A binder for this site on the YtkA-like domain-containing protein from an unclassified Bdellovibrio has to cover a chemically mixed surface. Methionine, valine and tryptophan side chains offer nonpolar contact, but they lie among serine-bearing loops, histidines and charged residues whose polar groups are costly to bury without a partner. All structures and outcomes here are computational predictions, with no measured affinities behind them.

Target sequence: MSVITLVASITLTSVASAQVYGAPASPKAGELSTIVCSQTVESLCAQLLYKTDVTASTEGQFQVLVQGFDGAPLQNFKVDLWMNMGHHGHGSSPVDIVENANGVYLVTNAWFVMPGQWNVRIDFTLNDQAQHLEIPVWVSR

Starting binder sequence: NEELELLVEDFKRFREIFRKIMARNGSEEVAEYYRDFADHFLELIGELDPEVAAILAEALEEDQ

Co-folded model of the target and the binder:
Amino acid sequence: MSVITLVASITLTSVASAQVYGAPASPKAGELSTIVCSQTVESLCAQLLYKTDVTASTEGQFQVLVQGFDGAPLQNFKVDLWMNMGHHGHGSSPVDIVENANGVYLVTNAWFVMPGQWNVRIDFTLNDQAQHLEIPVWVSR
Amino acid sequence: NEELELLVEDFKRFREIFRKIMARNGSEEVAEYYRDFADHFLELIGELDPEVAAILAEALEEDQ
């Protein structure tokens, strides 16, 4: 009878599961996002500076920092939050946007209402060309 | 089911956020966004347990 063998197998399985705890955490206030660049104007890039911790339960605030537009106007600047929900996607309610400086936008009233993979979607017109940039944001439980 | 329990907890937090948003600066447009979001959320729960999703759908209507 090999009762002792079963105990050893259980402990090894538990140790392997601990490696999942290294998953990415939500952004913290003061952190910068990854940089995402336009596919049509390669020098044109955007990045977020988080002003609050990103949580599934509190209002988010962040800045959008745009570079590579050479002082040209960023017209009809829009931001929304988009959540992938299994086989679907859905946006959160509208955010508030204030342009603090040329290429610097403060976004408030930003609600990441569920844990998971969000995208901050950024749309504007530059030199009569529509631009669409998406910056991934992981929201942990 | 552990996944179901996590989704139910997520849904409870979503309801609390919705109440806060509606109390602060609610509008019909905002309410429609979150009704649509809630429907997709309840679809995810319903894939695991339709009876739980139905109970949560009734609870959400009572919050309105």

The helical, 64-residue binder meets the target through its first two helices. Each candidate is made from, and compared with, the baseline, meaning the best design so far.

Mutating Phe14 to Leu and Glu43 to Lys gives a predicted loss. Leu14 still touches target Val113, but Lys43 gives up the hydrogen bond to target His88, and binder Tyr34 loses its hydrogen bond to Ser93. Either mutation could be responsible.

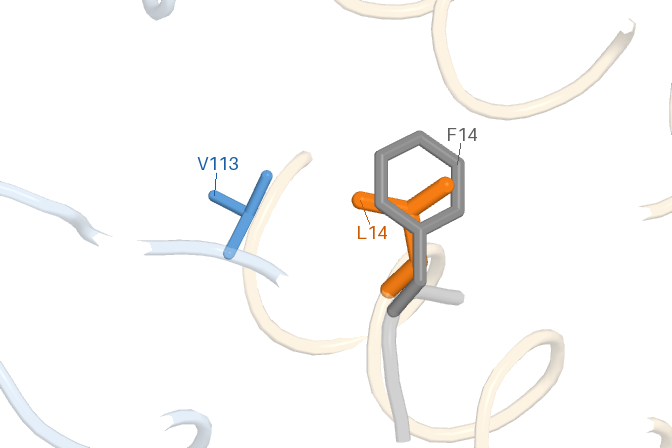
Phe14 to Leu beside target Val113, with the old side chain gray, the new one orange and target residues blue. Here and below, any dashes link polar atoms that lie close in one sampled model; the discussion ignores those that don't recur across predictions.

Phe41 to Ala ranks higher and becomes the baseline. The helix 2 ring rested on target Met114, whereas alanine only grazes Met85 and Met114. Binder Phe14 now reaches Met114 and Arg24 reaches Trp111, suggesting that removing bulk lets the neighbouring helix settle against the target.

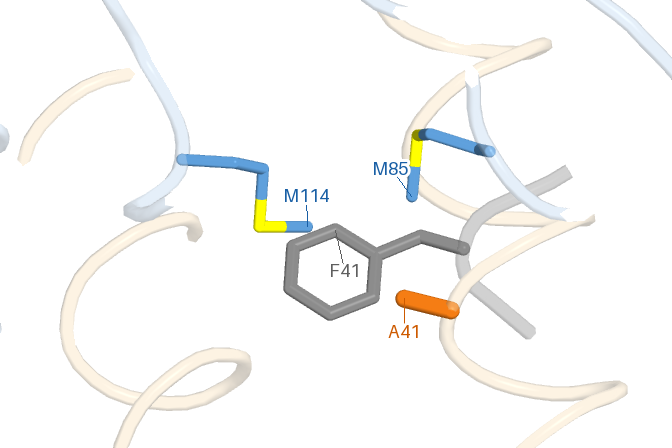
Phe41 to Ala near target Met85 and Met114.

With Leu6 to Tyr and Phe14 to Trp, predicted affinity decreases sharply, and no reliable binding pose emerges. In the baseline, Leu6 lies against target Arg141 and Phe14 against Val113 and Met114. Enlarging either may crowd helix 1.

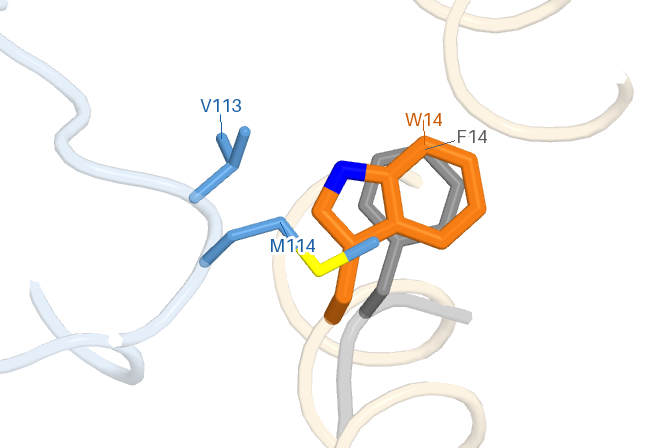
Phe14 to Trp, overlaid on the earlier pose, with target Val113 and Met114.

Tyr33 to Arg is predicted to bind more weakly. Tyrosine covers the target loop from Ser92 to Pro94. Arginine forms a salt bridge with target Asp80 and a hydrogen bond to the Ser92 backbone, but leaves Ser93 and Pro94, while contacts of binder Ile17 and Lys20 also lapse. The new polar bonds apparently cannot replace the ring's packing.

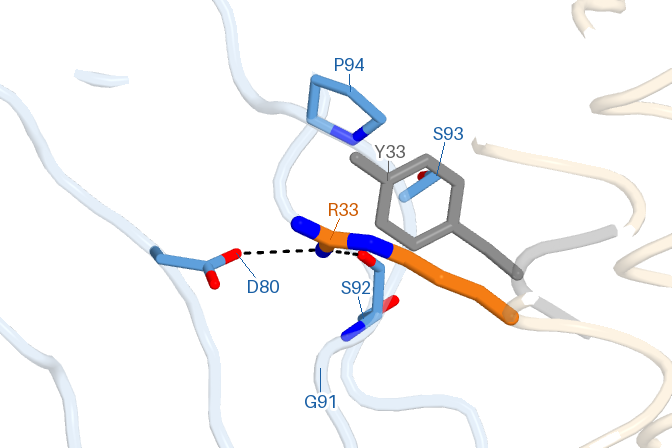
Tyr33 to Arg with target Asp80 and the Gly91 to Pro94 stretch.

Combining Ile17 to Val with Phe37 to Tyr ranks lower. The shorter Val17 no longer reaches target Ala56 or Val113, and Tyr37 loses Met85, Gly91 and Trp118. A hydroxyl may suit this largely nonpolar patch poorly, although both positions shed packing.

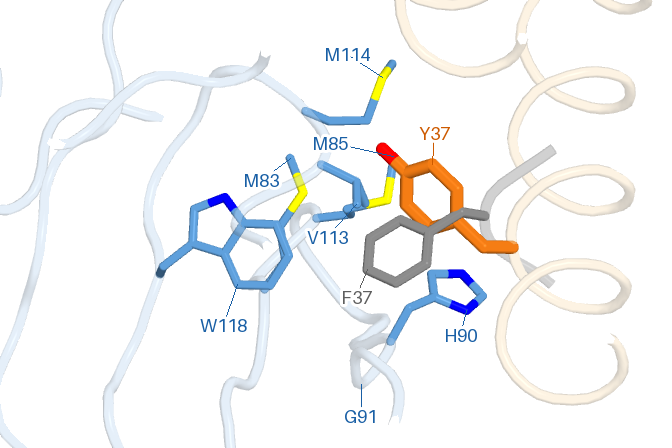
Phe37 to Tyr among target Met83, Met85, His90, Val113, Met114 and Trp118.

Phe37 to Ala together with His40 to Thr brings a large predicted loss, and the binder cannot be placed with confidence. Phe37 occupied the target's methionine-rich patch, and His40 lay against Met85 and hydrogen-bonded to His90. Shrinking both probably strips helix 2 of much of its support.

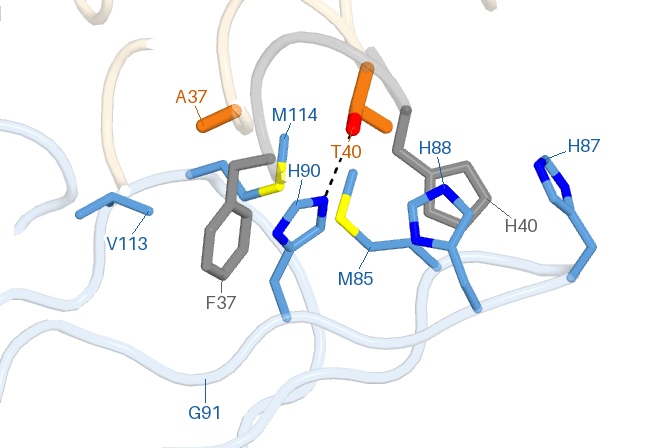
Phe37 to Ala and His40 to Thr near target Met85, His88, His90, Val113 and Met114.

The candidate carrying Leu6 to Phe and Ala41 to Leu ranks lower. Phe6 keeps the contact with target Arg141 and Leu41 presses on Met85 and Met114, but binder Asp36 loses His90 and Phe37 loses Met83. Restored bulk at position 41 may hold the helix away, though Phe6 could also contribute.

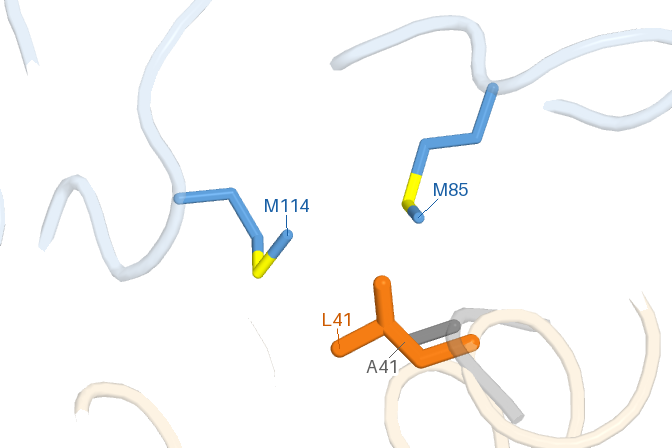
Ala41 to Leu beside target Met85 and Met114.

Predicted affinity decreases steeply when Ile21 is mutated to Val. Both side chains touch target Trp111, yet binder Phe14, Ile17 and Arg24 lose contacts with Met114, Ala56 and Trp111, respectively. Isoleucine's extra carbon may help seat the whole of helix 1.

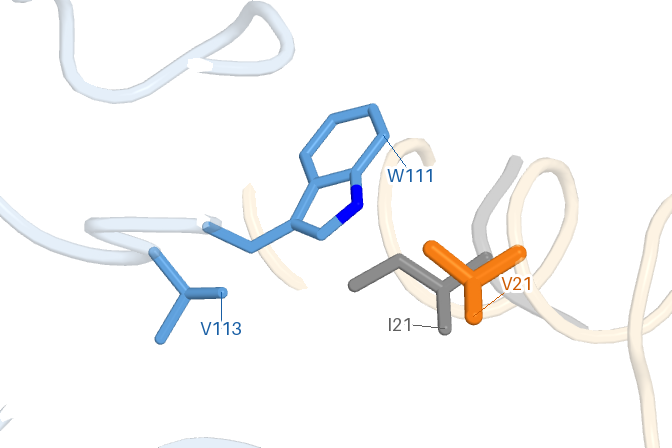
Ile21 to Val with target Trp111 and Val113.

Tyr34 to Phe produces a predicted loss. The ring still meets target Ser93 and Val113, but without the hydroxyl, the hydrogen bonding to Ser93, including its backbone, disappears. Binder Arg13 also comes close to the like-charged target Arg141. The hydroxyl seems to fix the ring against the loop.

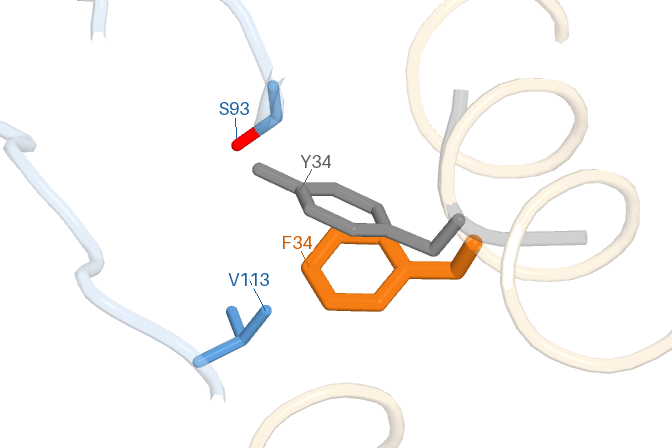
Tyr34 to Phe, with the old binder overlaid on the new pose, near target Ser93 and Val113.

With Arg13 to Asn and Phe37 to Ile, the binder is predicted to bind more tightly, and both mutations enter the baseline. Arg13 brushed target Arg141, while the neutral Asn13 makes no lasting contact, which may relieve repulsion. Ile37 keeps only Met83 and Val113 from the ring's broad footprint, so added packing does not explain the gain, and neither mutation can be credited alone.

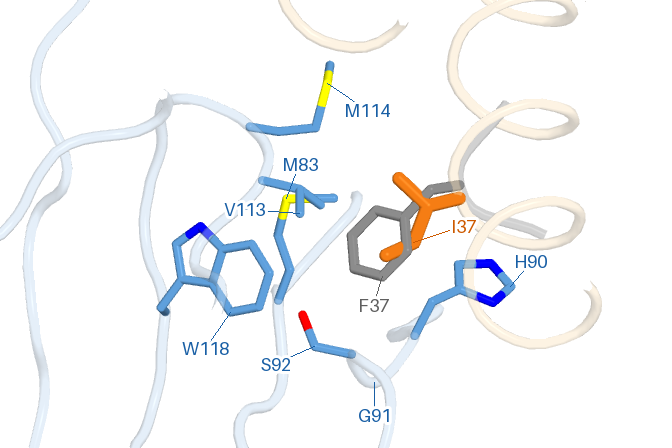
Phe37 to Ile among target Met83, His90, Val113, Met114 and Trp118.

Leu6 to Tyr paired with Arg24 to Thr ranks far lower and yields no dependable pose. Threonine cannot reproduce the salt bridge from Arg24 to target Glu59, and tyrosine again replaces the leucine beside Arg141. Both ends of the helix 1 contact surface change, so the cause is unresolved.

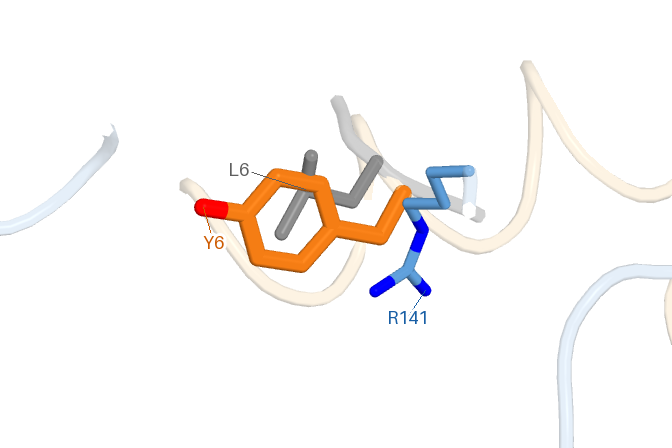
Leu6 to Tyr, overlaid on the earlier pose, beside target Arg141.

Asp10 to Ala causes a large predicted loss, leaving the binding pose uncertain. Aspartate lies against target Pro115 and forms a salt bridge with Arg141. Alanine has neither the reach nor the charge, which points to this ion pair as an anchor.

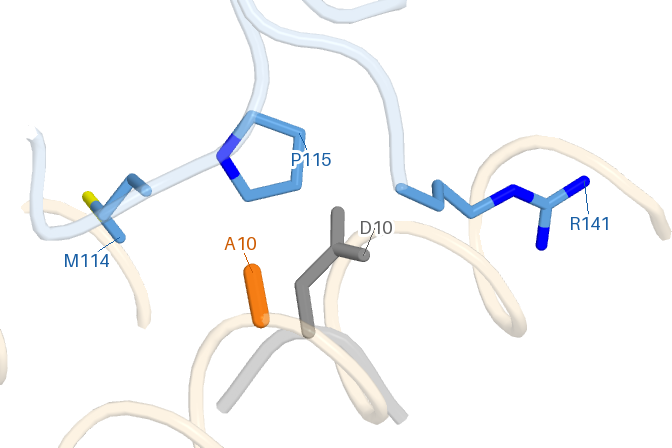
Asp10 to Ala near target Met114, Pro115 and Arg141.

Predicted affinity increases with Ile17 to Thr and Asp36 to Glu, and the pair is carried forward. Thr17 gives up target Val113, keeps Ser57 and Trp111, and hydrogen-bonds to the Ala56 backbone, something neither isoleucine nor valine can do through its side chain. Glu36 rests on target His90 as aspartate did. The new bond is a plausible cause, but it is not isolated.

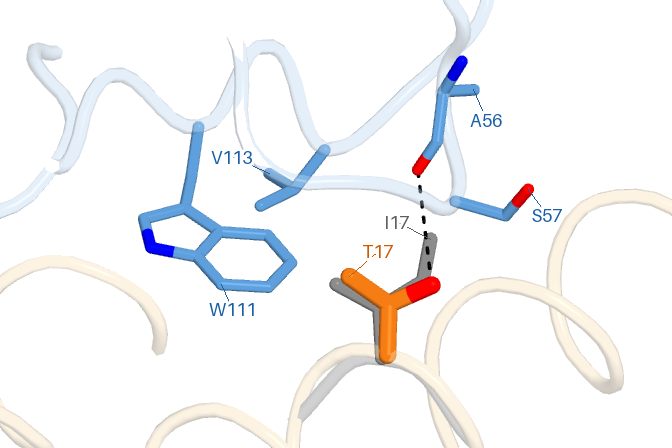
Ile17 to Thr with target Ala56, Ser57, Trp111 and Val113.

Mutating Asp10 to Ile and His40 to Gln ranks far lower, with no trustworthy pose. Isoleucine cannot pair with the charge of target Arg141, and glutamine replaces the ring that lay on Met85. Given the result with alanine, losing Asp10 may be explanation enough.

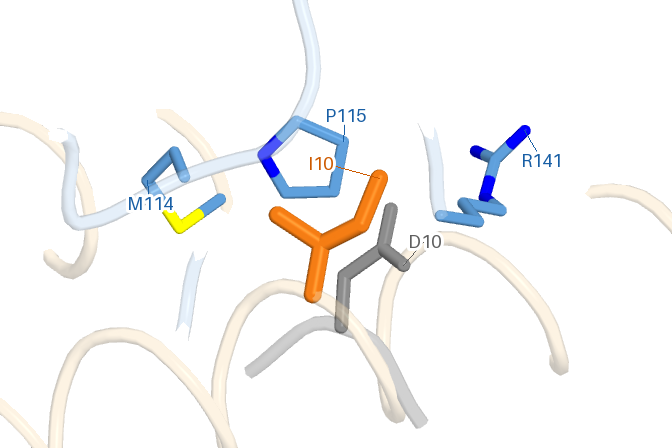
Asp10 to Ile, overlaid on the earlier pose, near target Met114, Pro115 and Arg141.

A candidate with Phe18 to Arg and Tyr33 to Arg is predicted to bind more weakly. Position 18 makes no persistent target contact in either form. Arg33 again trades target Ser93 and Pro94 for Gly91 and a bond to the Ser92 backbone. Binder Tyr34 and Glu36 gain hydrogen bonds, but Thr17 loses its bond to Ala56, echoing the earlier disturbance of helix 1.

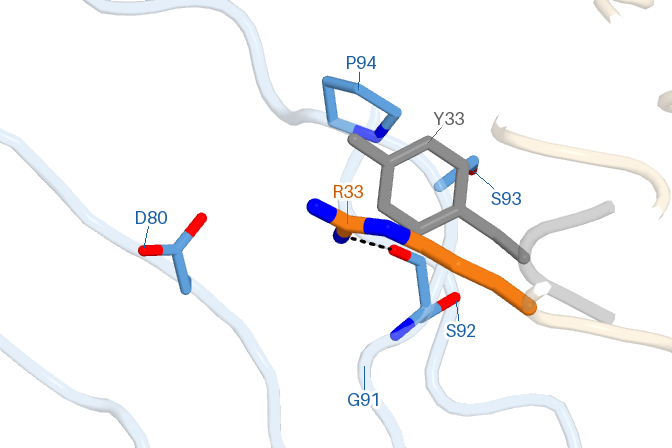
Tyr33 to Arg near target Asp80, Gly91, Ser92, Ser93 and Pro94.

His40 to Tyr leaves predicted affinity essentially unchanged, so the baseline keeps histidine. Tyrosine retains target Met85 and adds Met83, but the wider contact brings no evident benefit. This position appears to accept either ring.

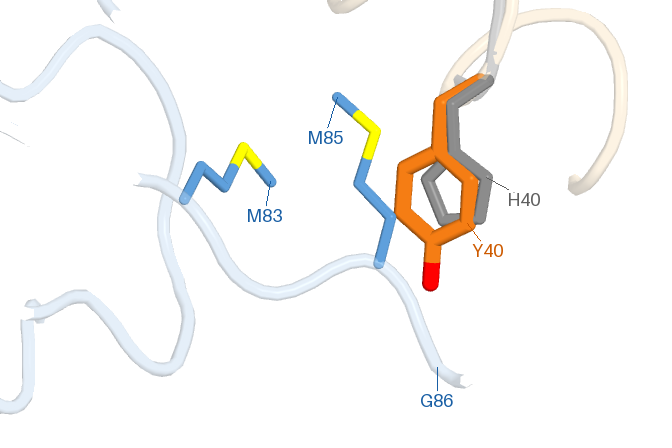
His40 to Tyr beside target Met83, Met85 and Gly86.

Ala41 to Leu with Glu62 to Ala results in a large predicted loss. Leu41 bears on target Met114, which alanine only skimmed, and binder Ile37 loses Val113 while gaining His90. Position 62, in helix 3, has no stable target contact before or after. Crowding at position 41 would fit the earlier results, though an indirect effect of Ala62 remains possible.

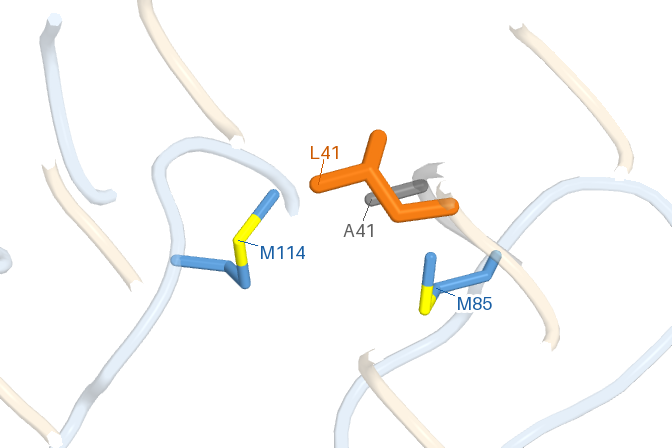
Ala41 to Leu with target Met85 and Met114.

Ile37 to Ala ranks far lower, and the modelled complex loses any well-defined arrangement. In this baseline, isoleucine touches target Met83, Met85 and Val113. A methyl group probably leaves that nonpolar space unfilled.

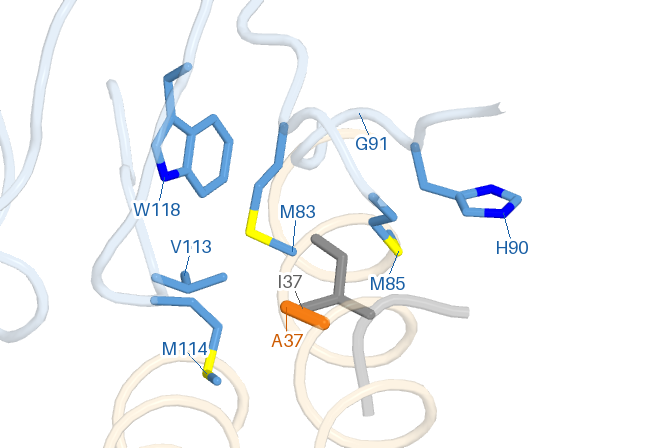
Ile37 to Ala, overlaid on the earlier pose, among target Met83, Met85, His90, Val113 and Met114.

The best design overall carries Arg13 to Asn, Ile17 to Thr, Asp36 to Glu, Phe37 to Ile and Phe41 to Ala. It ranks far higher than the start, and its interface is predicted with confidence.

Final binder sequence: NEELELLVEDFKNFRETFRKIMARNGSEEVAEYYREIADHALELIGELDPEVAAILAEALEEDQ

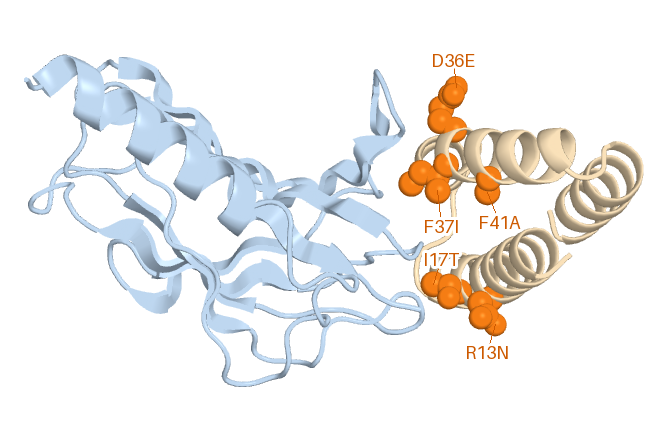
The final complex, with the target pale blue, the binder pale orange and side chains that differ from the start as orange spheres.

On helix 1, the predictions favor an acidic residue at position 10 facing target Arg141 and a full-length isoleucine at 21 against Trp111. On helix 2, they favor a substantial nonpolar side chain at 37 for the methionines and Val113, a small one at 41, and tyrosines at 33 and 34, the first covering the Ser92 to Pro94 loop and the second hydrogen-bonding to it. Position 40 takes histidine or tyrosine.

Paired mutations give less certain support for a neutral residue at 13, threonine at 17 beside the target's Ala56 backbone and glutamate at 36, and for keeping Leu6, Phe14 and the salt bridge from Arg24 to target Glu59. The predictions argue against removing the charge at 10, shortening 21, cutting 37 back to alanine, placing arginine at 33, dropping the hydroxyl at 34, and adding bulk at 41 or, more tentatively, at 6.